The binder covers a stretch of β-sheet and its flanking loops on a bacterial DUF2958 domain-containing protein. This surface mixes aromatic and aliphatic side chains with several acidic ones.

Target sequence: MKLLSDEQAEKLPPLYATENIATKDKIVKIKFFTPDSNWTWYAVEYDKNEKIFFGFVNGHYPEWGYFSLEELEQIKGPLGLHIERDIHFKEQPFGQIKELQ

Starting design, a 92-residue minibinder: QNLSEEEKRALVKEMFKINKRFSKGELSSDEAVSELEKILKKVSFEEIRDELREEAEKYSVSERRVLARALFKANKGIGASPKPPIFLFQLN

Predicted starting complex, target first:
Amino acid sequence: MKLLSDEQAEKLPPLYATENIATKDKIVKIKFFTPDSNWTWYAVEYDKNEKIFFGFVNGHYPEWGYFSLEELEQIKGPLGLHIERDIHFKEQPFGQIKELQ
Amino acid sequence: QNLSEEEKRALVKEMFKINKRFSKGELSSDEAVSELEKILKKVSFEEIRDELREEAEKYSVSERRVLARALFKANKGIGASPKPPIFLFQLN
């Protein structure tokens, strides 16, 4: 279960590339979620070498920060389910994501 | 718990000083991460979260992101196992 394809990785801008873009206008390209809990990750930037994202995480706290692809691939929720990529999520500006409003 | 608020704030100020030395080219990325690891062996990120957020308000978003990345790497390097991301900057 590969969370991130090579094609998707190439479409994500590198770390700091959206620094000049207002938070509400940053394009969220990919969403990950826990199928057996209520955590979501919204990826904006990605570093291919270190396999870390910059984005928004709605978990213990709703916060911007860094998260690791490899750690996401290993996490299991309370029912033992792995994190999944939301294949129905369409890239959109952060400020327009309805479930965060 | 073991450290006073004054001690936690001093460690946090040291983190931003390390970050400034890194930004000036006085430290490599690996050296900055190594220095931060030494601090994180004394205190967990969770214990200084509030002090970090308070001190960060004195710095630009760019500076906060650079430090947050270095802290993320340092925390991982000392074997602390944060399951999700650790970092908490309000972006405008």

All structures and outcomes here come from computation, and none from an experiment. The binder's fourth helix lies across target Tyr16, Ile52, Phe54 and Tyr66, while its C-terminal loop runs past target Trp39, Trp41 and Trp64. Each candidate is compared with the working design, the best one so far, and its mutations are carried forward only if it does better.

## Candidate 1: F89V

Phe89, in the binder's C-terminal loop, just grazes target Trp64. For the F89V variant, predicted affinity stays level with the starting design, which remains the working design. Val89 finds no lasting contact, and binder Arg49 loses its packing against target Tyr61. The phenyl ring seems to contribute little here.

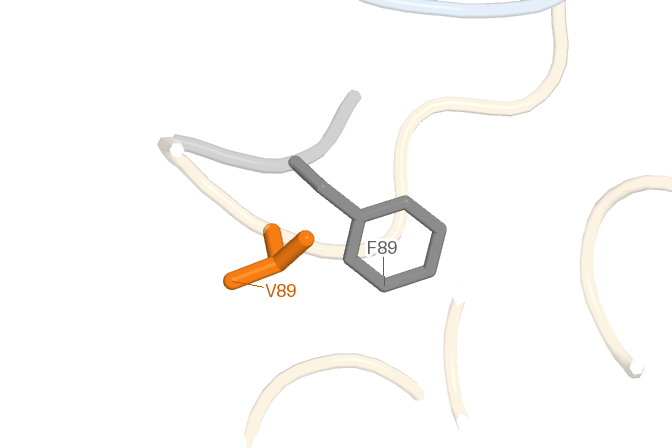
F89V, with the old side chain in gray and the new in orange; target residues, blue in the close-ups, are too distant to appear here. Only one of the repeated predictions is pictured each time, with dashes for its possible hydrogen bonds; the text goes by what most predictions agree on, which may be fewer bonds.

## Candidate 2: F72L

Binder Phe72, on helix 4, rests against target Ile52, Tyr66, Phe67 and Ser68. The computed outcome of F72L for engagement of the target is a large loss. The variant cannot be placed reliably, so its contacts are unknown. Leucine probably cannot cover this patch as the broad, flat ring does.

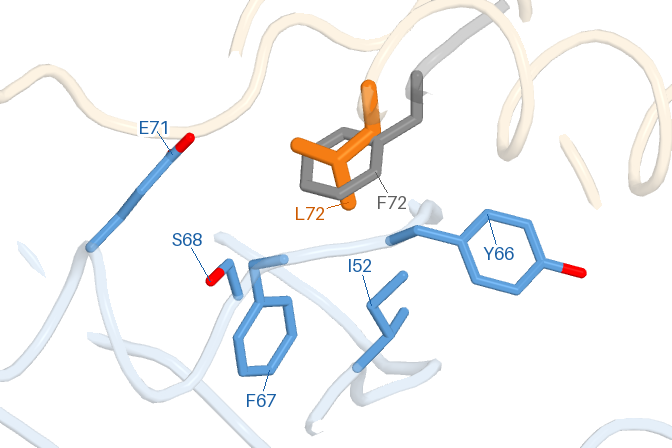
F72L beside target Ile52, Tyr66, Phe67, Ser68 and Glu71.

## Candidate 3: L88F

Leu88, in the binder's loop, makes a backbone hydrogen bond with target Glu63. The L88F variant is expected to bind about as well as the working design. Phe88 only brushes target Glu63 and Trp64, so the extra bulk apparently finds little to do.

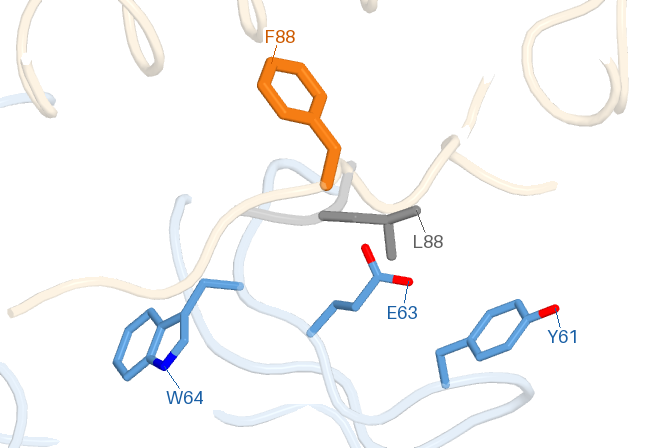
L88F near target Tyr61, Glu63 and Trp64.

## Candidate 4: R69L

Binder Arg69, on helix 4, lies against target Leu15 and Tyr66 and forms salt bridges with Asp47 and Glu50. For the R69L variant, predicted affinity rises, and it becomes the working design. Leu69 gives up the salt bridges and packs against target Ile52 and Tyr66. Covering these hydrophobic side chains is probably worth more than ion pairs that must compete with water.

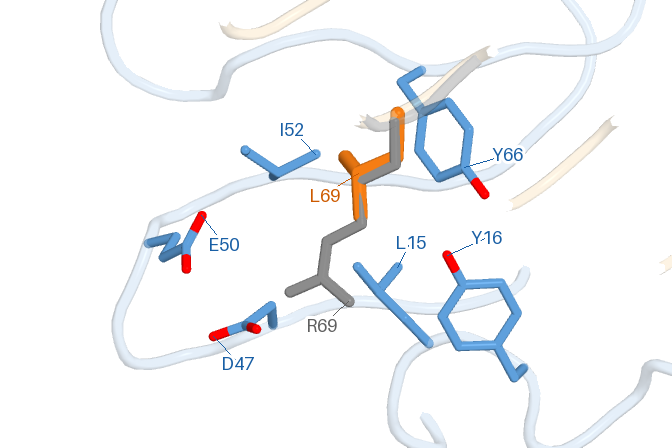
R69L among target Leu15, Tyr16, Asp47, Glu50, Ile52 and Tyr66.

## Candidate 5: F89W

Binder Phe89 now has no persistent contact with the target. The modelled outcome of F89W is a loss of engagement. Trp89 makes only glancing contact with target Trp64. The larger ring may be awkward for the loop to accommodate, though the contacts do not establish why.

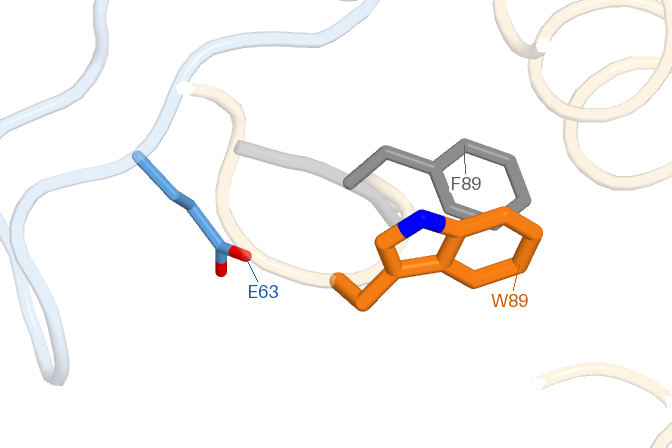
F89W near target Glu63.

## Candidate 6: A68G

Binder Ala68, on helix 4, sits against target Tyr66. The A68G variant is predicted to bind more avidly than the working design and replaces it. Gly68 scarcely reaches the tyrosine. Glycine usually costs helix stability, so perhaps removing the methyl group lets neighbouring residues settle better, but the contacts alone do not explain the gain.

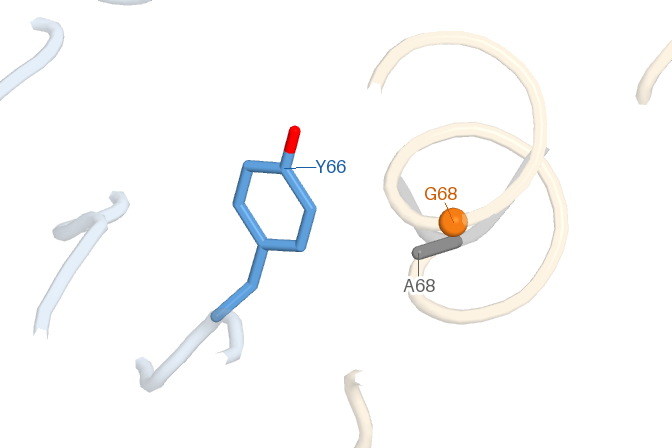
A68G beside target Tyr66.

## Candidate 7: L69E

Binder Leu69 covers target Ile52 and Tyr66. For the L69E variant, computed affinity falls relative to the working design. Glu69 still meets target Tyr66 and hydrogen-bonds to Tyr16, but leaves Ile52. Binder Arg65 gains a backbone hydrogen bond with target Tyr16, while binder Lys73 and Lys76 lose their salt bridges to target Glu50 and Glu71. A carboxylate probably suits neither the hydrophobic patch nor its acidic rim.

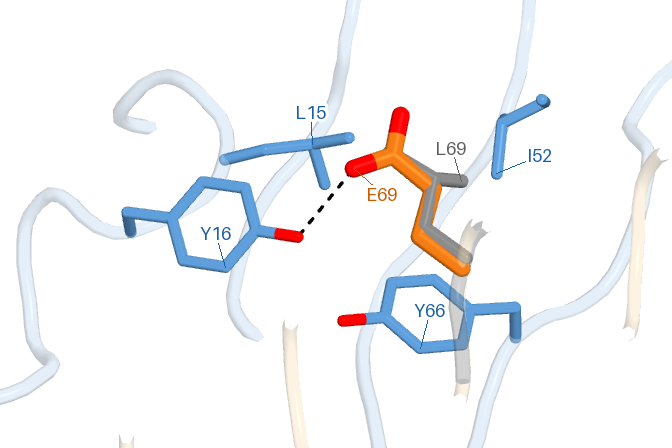
L69E with target Leu15, Tyr16, Ile52 and Tyr66.

## Candidate 8: R65I+F87E

Binder Arg65, on helix 4, packs against target Tyr16 and Phe54, pairs with Glu45 and hydrogen-bonds to Tyr66. Phe87, in the binder's loop, skims target Glu63, Trp64 and Gly65. The predicted outcome of R65I+F87E is a large loss of engagement, and no dependable pose emerges. Isoleucine cannot reproduce the arginine's polar bonds, and Glu87 may be repelled by target Glu63. Either mutation, or both, could be responsible.

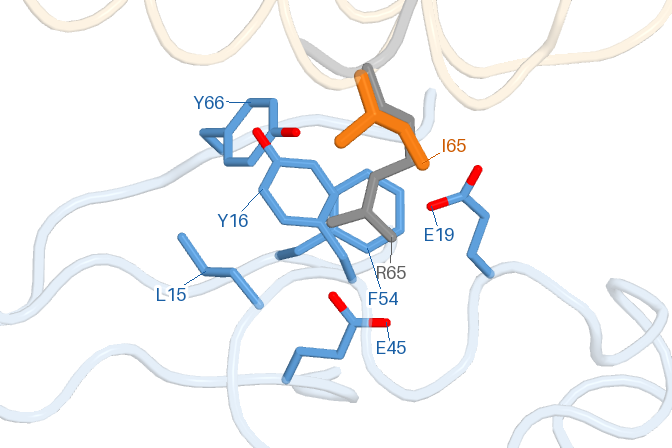
R65I, with the variant laid onto the earlier design's pose, among target Leu15, Tyr16, Glu19, Glu45, Phe54 and Tyr66.

## Candidate 9: L52Y+I86A

Binder Leu52, on helix 3, has no steady partner on the target, and Ile86 in the loop lightly touches target Gly65 and Tyr66. The L52Y+I86A variant is expected to bind more avidly, so both mutations join the working design. Neither new residue holds a target contact, and binder Pro85 comes away from target Phe67. These contacts do not account for the gain, and neither mutation can be credited alone.

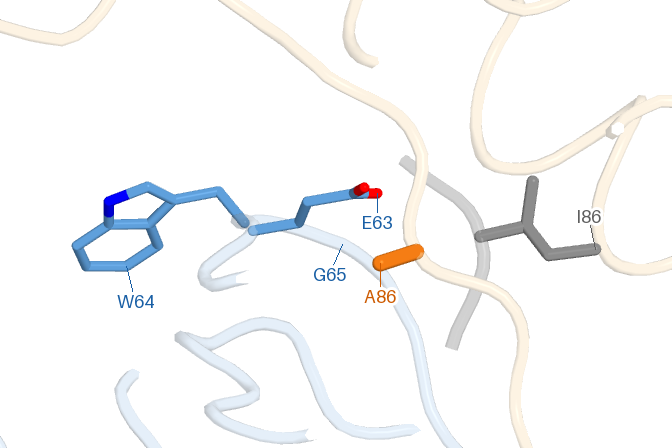
I86A near target Glu63, Trp64 and Gly65.

## Candidate 10: R49E

Binder Arg49 reaches from helix 3 to form a salt bridge with target Glu63. For the R49E variant, predicted affinity falls. Glu49 puts a negative charge close to that same carboxylate. Turning attraction into repulsion is the likely cause, and new packing of binder Lys73 against target Ile52 does not make up for it.

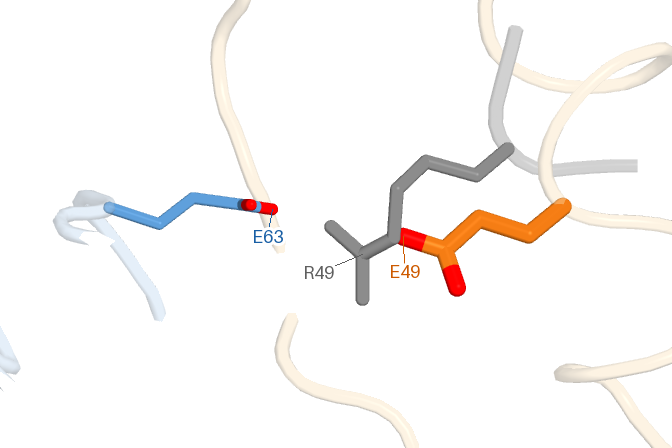
R49E beside target Glu63.

## Candidate 11: P85T

Pro85, in the binder's loop, holds no consistent target contact at this stage. The computed outcome of P85T is essentially no change in engagement, so proline stays. Thr85 grazes target Trp39, Trp41, Glu71 and Ile75, presumably too lightly to matter.

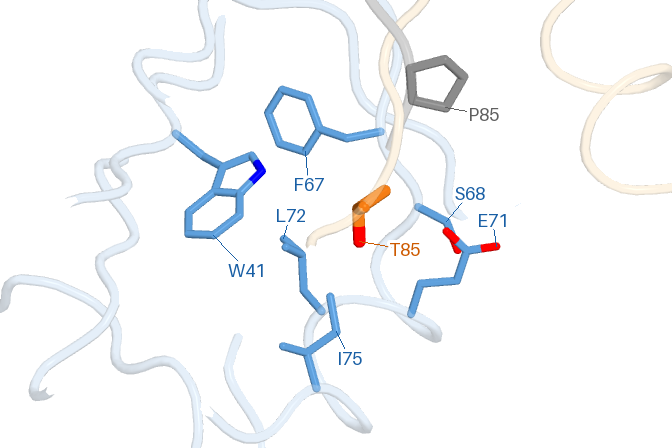
P85T, with the old binder laid onto the new pose, near target Trp41, Phe67, Glu71 and Ile75.

## Candidate 12: K83H

Binder Lys83, in the same loop, also lacks a stable contact with the target. The K83H variant is predicted to bind about as well as the working design and is not kept. His83 finds no partner either, which suggests that this side chain matters little.

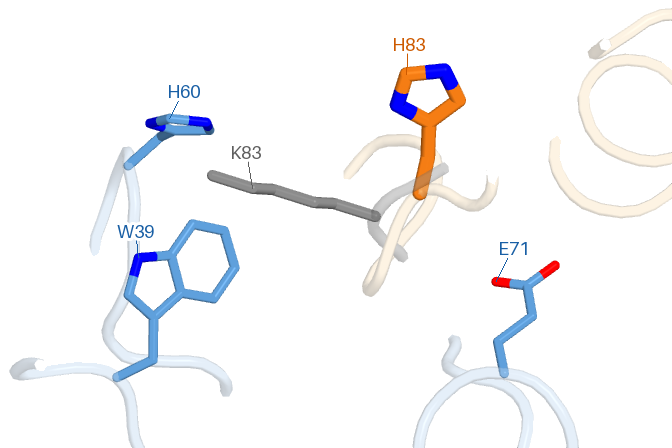
K83H near target Trp39, His60 and Glu71.

## Candidate 13: K73N+K76E

On helix 4, binder Lys73 pairs with target Glu50, and binder Lys76 lies against target Glu71 in a salt bridge. For the K73N+K76E variant, modelled affinity falls sharply, and its position on the target becomes uncertain. Removing one positive charge and reversing another probably spoils the match to this acidic edge, although the two effects cannot be separated.

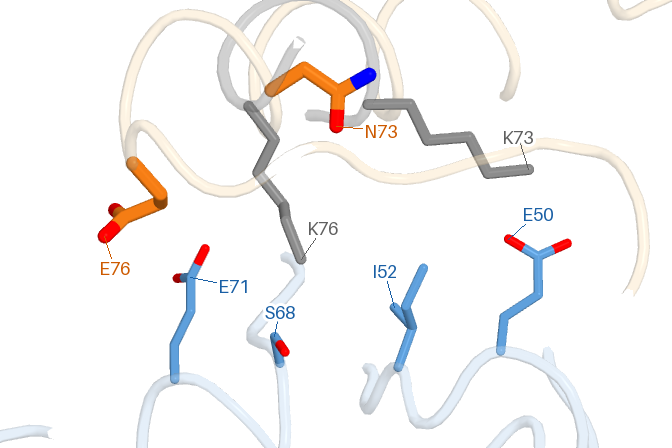
K73N+K76E, with the variant laid onto the earlier design's pose, beside target Glu50, Ile52, Ser68 and Glu71.

## Candidate 14: F89V

In the current working design, binder Phe89 only brushes target Phe54 and Trp64. The F89V variant is expected to bind more avidly, and it becomes the working design. Val89 packs against target Phe54 and Tyr66 and makes a backbone-to-backbone hydrogen bond with Trp64. Binder Ser62 also gains a backbone hydrogen bond with target Glu19.

Valine favors an extended backbone and may help the loop lie along the target strand. The same mutation is neutral in the starting design, so its benefit seems to depend on one or more of the mutations adopted since.

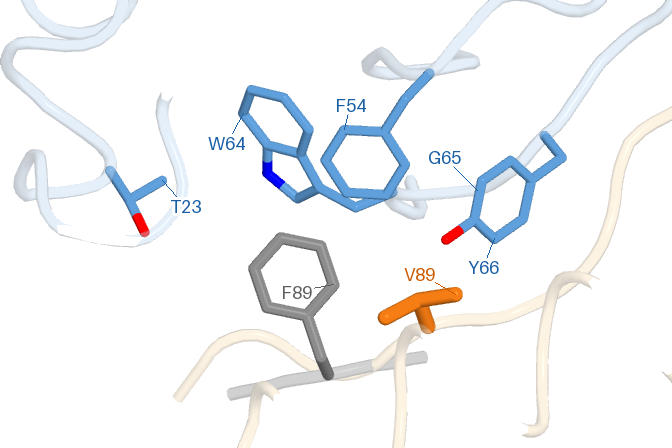
F89V among target Thr23, Phe54, Trp64, Gly65 and Tyr66.

## Candidate 15: F72M+K73R

Binder Phe72 still rests on target Ile52, Tyr66, Phe67 and Ser68, and binder Lys73 pairs with target Glu50. The predicted outcome of F72M+K73R is a large loss of engagement. Met72 retains that packing except against target Ser68, and Arg73 keeps the salt bridge. Hydrogen bonds involving backbone also shift: binder Val66 and Lys76 gain them with target Tyr16 and Glu50, while binder Ser62 loses its own with target Glu19.

These changes look modest for such a drop. Given F72L, the missing ring is the likelier cause, but K73R is not tested alone.

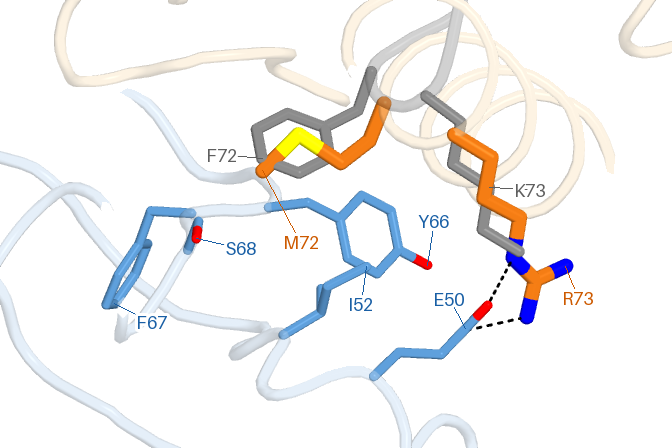
F72M+K73R with target Glu50, Ile52, Tyr66, Phe67 and Ser68.

## Candidate 16: A86Y

Ala86, in the binder's loop, now sits against target Val57. For the A86Y variant, computed affinity stays level, and alanine is retained. Tyr86 packs against target Val57 and Glu63 and hydrogen-bonds to Glu63 and the backbone of Tyr61. These additions may only repay the cost of ordering and desolvating a larger side chain.

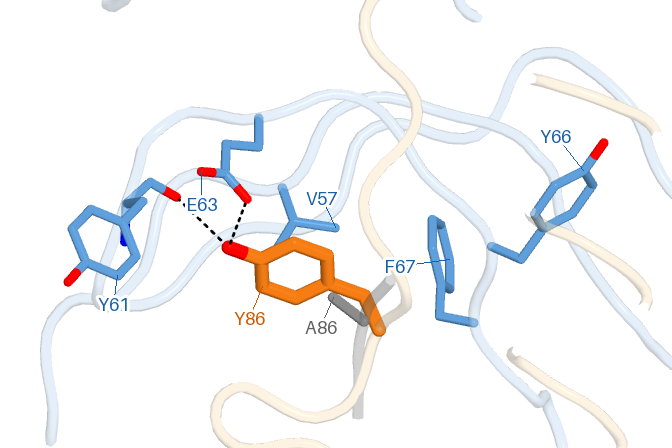
A86Y near target Val57, Tyr61, Glu63, Tyr66 and Phe67.

## The best design and what the target favors

The best design is candidate 14, which carries L52Y+A68G+R69L+I86A+F89V. It is predicted to bind far better than the starting design, with a confidently modelled interface.

Final sequence: QNLSEEEKRALVKEMFKINKRFSKGELSSDEAVSELEKILKKVSFEEIRDEYREEAEKYSVSERRVLGLALFKANKGIGASPKPPAFLVQLN

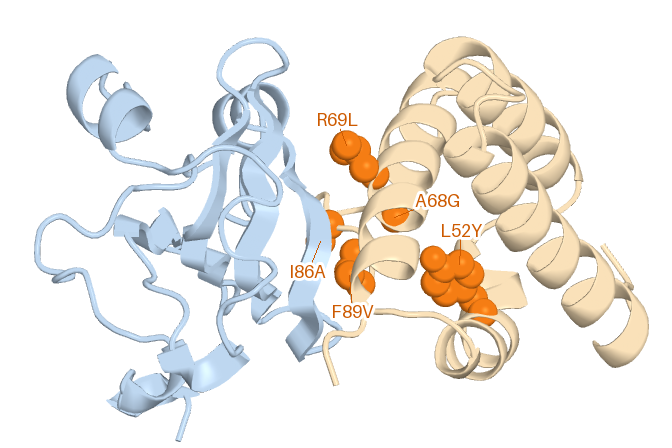
The final complex, with the target in pale blue, the binder in pale orange and the side chains that differ from the start as orange spheres.

The predictions favor a binder that lays a hydrophobic helix face over target Ile52 and Tyr66. That means phenylalanine at binder position 72, leucine over either arginine or glutamate at 69, and glycine over alanine at 68. Around this patch they favor positive side chains facing the target's acids: binder Arg49 with target Glu63, binder Arg65 with target Glu45, and the lysines at binder positions 73 and 76 near target Glu50 and Glu71. Of these, only Arg49 is tested alone, and Lys76 is not among the final design's main contacts.

In the C-terminal loop, the favored arrangement pairs the backbones of binder Phe87 and Val89 with target Tyr66 and Trp64. Valine is preferred at binder position 89 once the other mutations are present, while positions 83, 85, 86 and 88 tolerate the substitutions tried. The changes predicted to weaken binding, and so to be avoided, are removing the ring at 72, placing tryptophan at 89, and setting acidic side chains beside the target's carboxylates.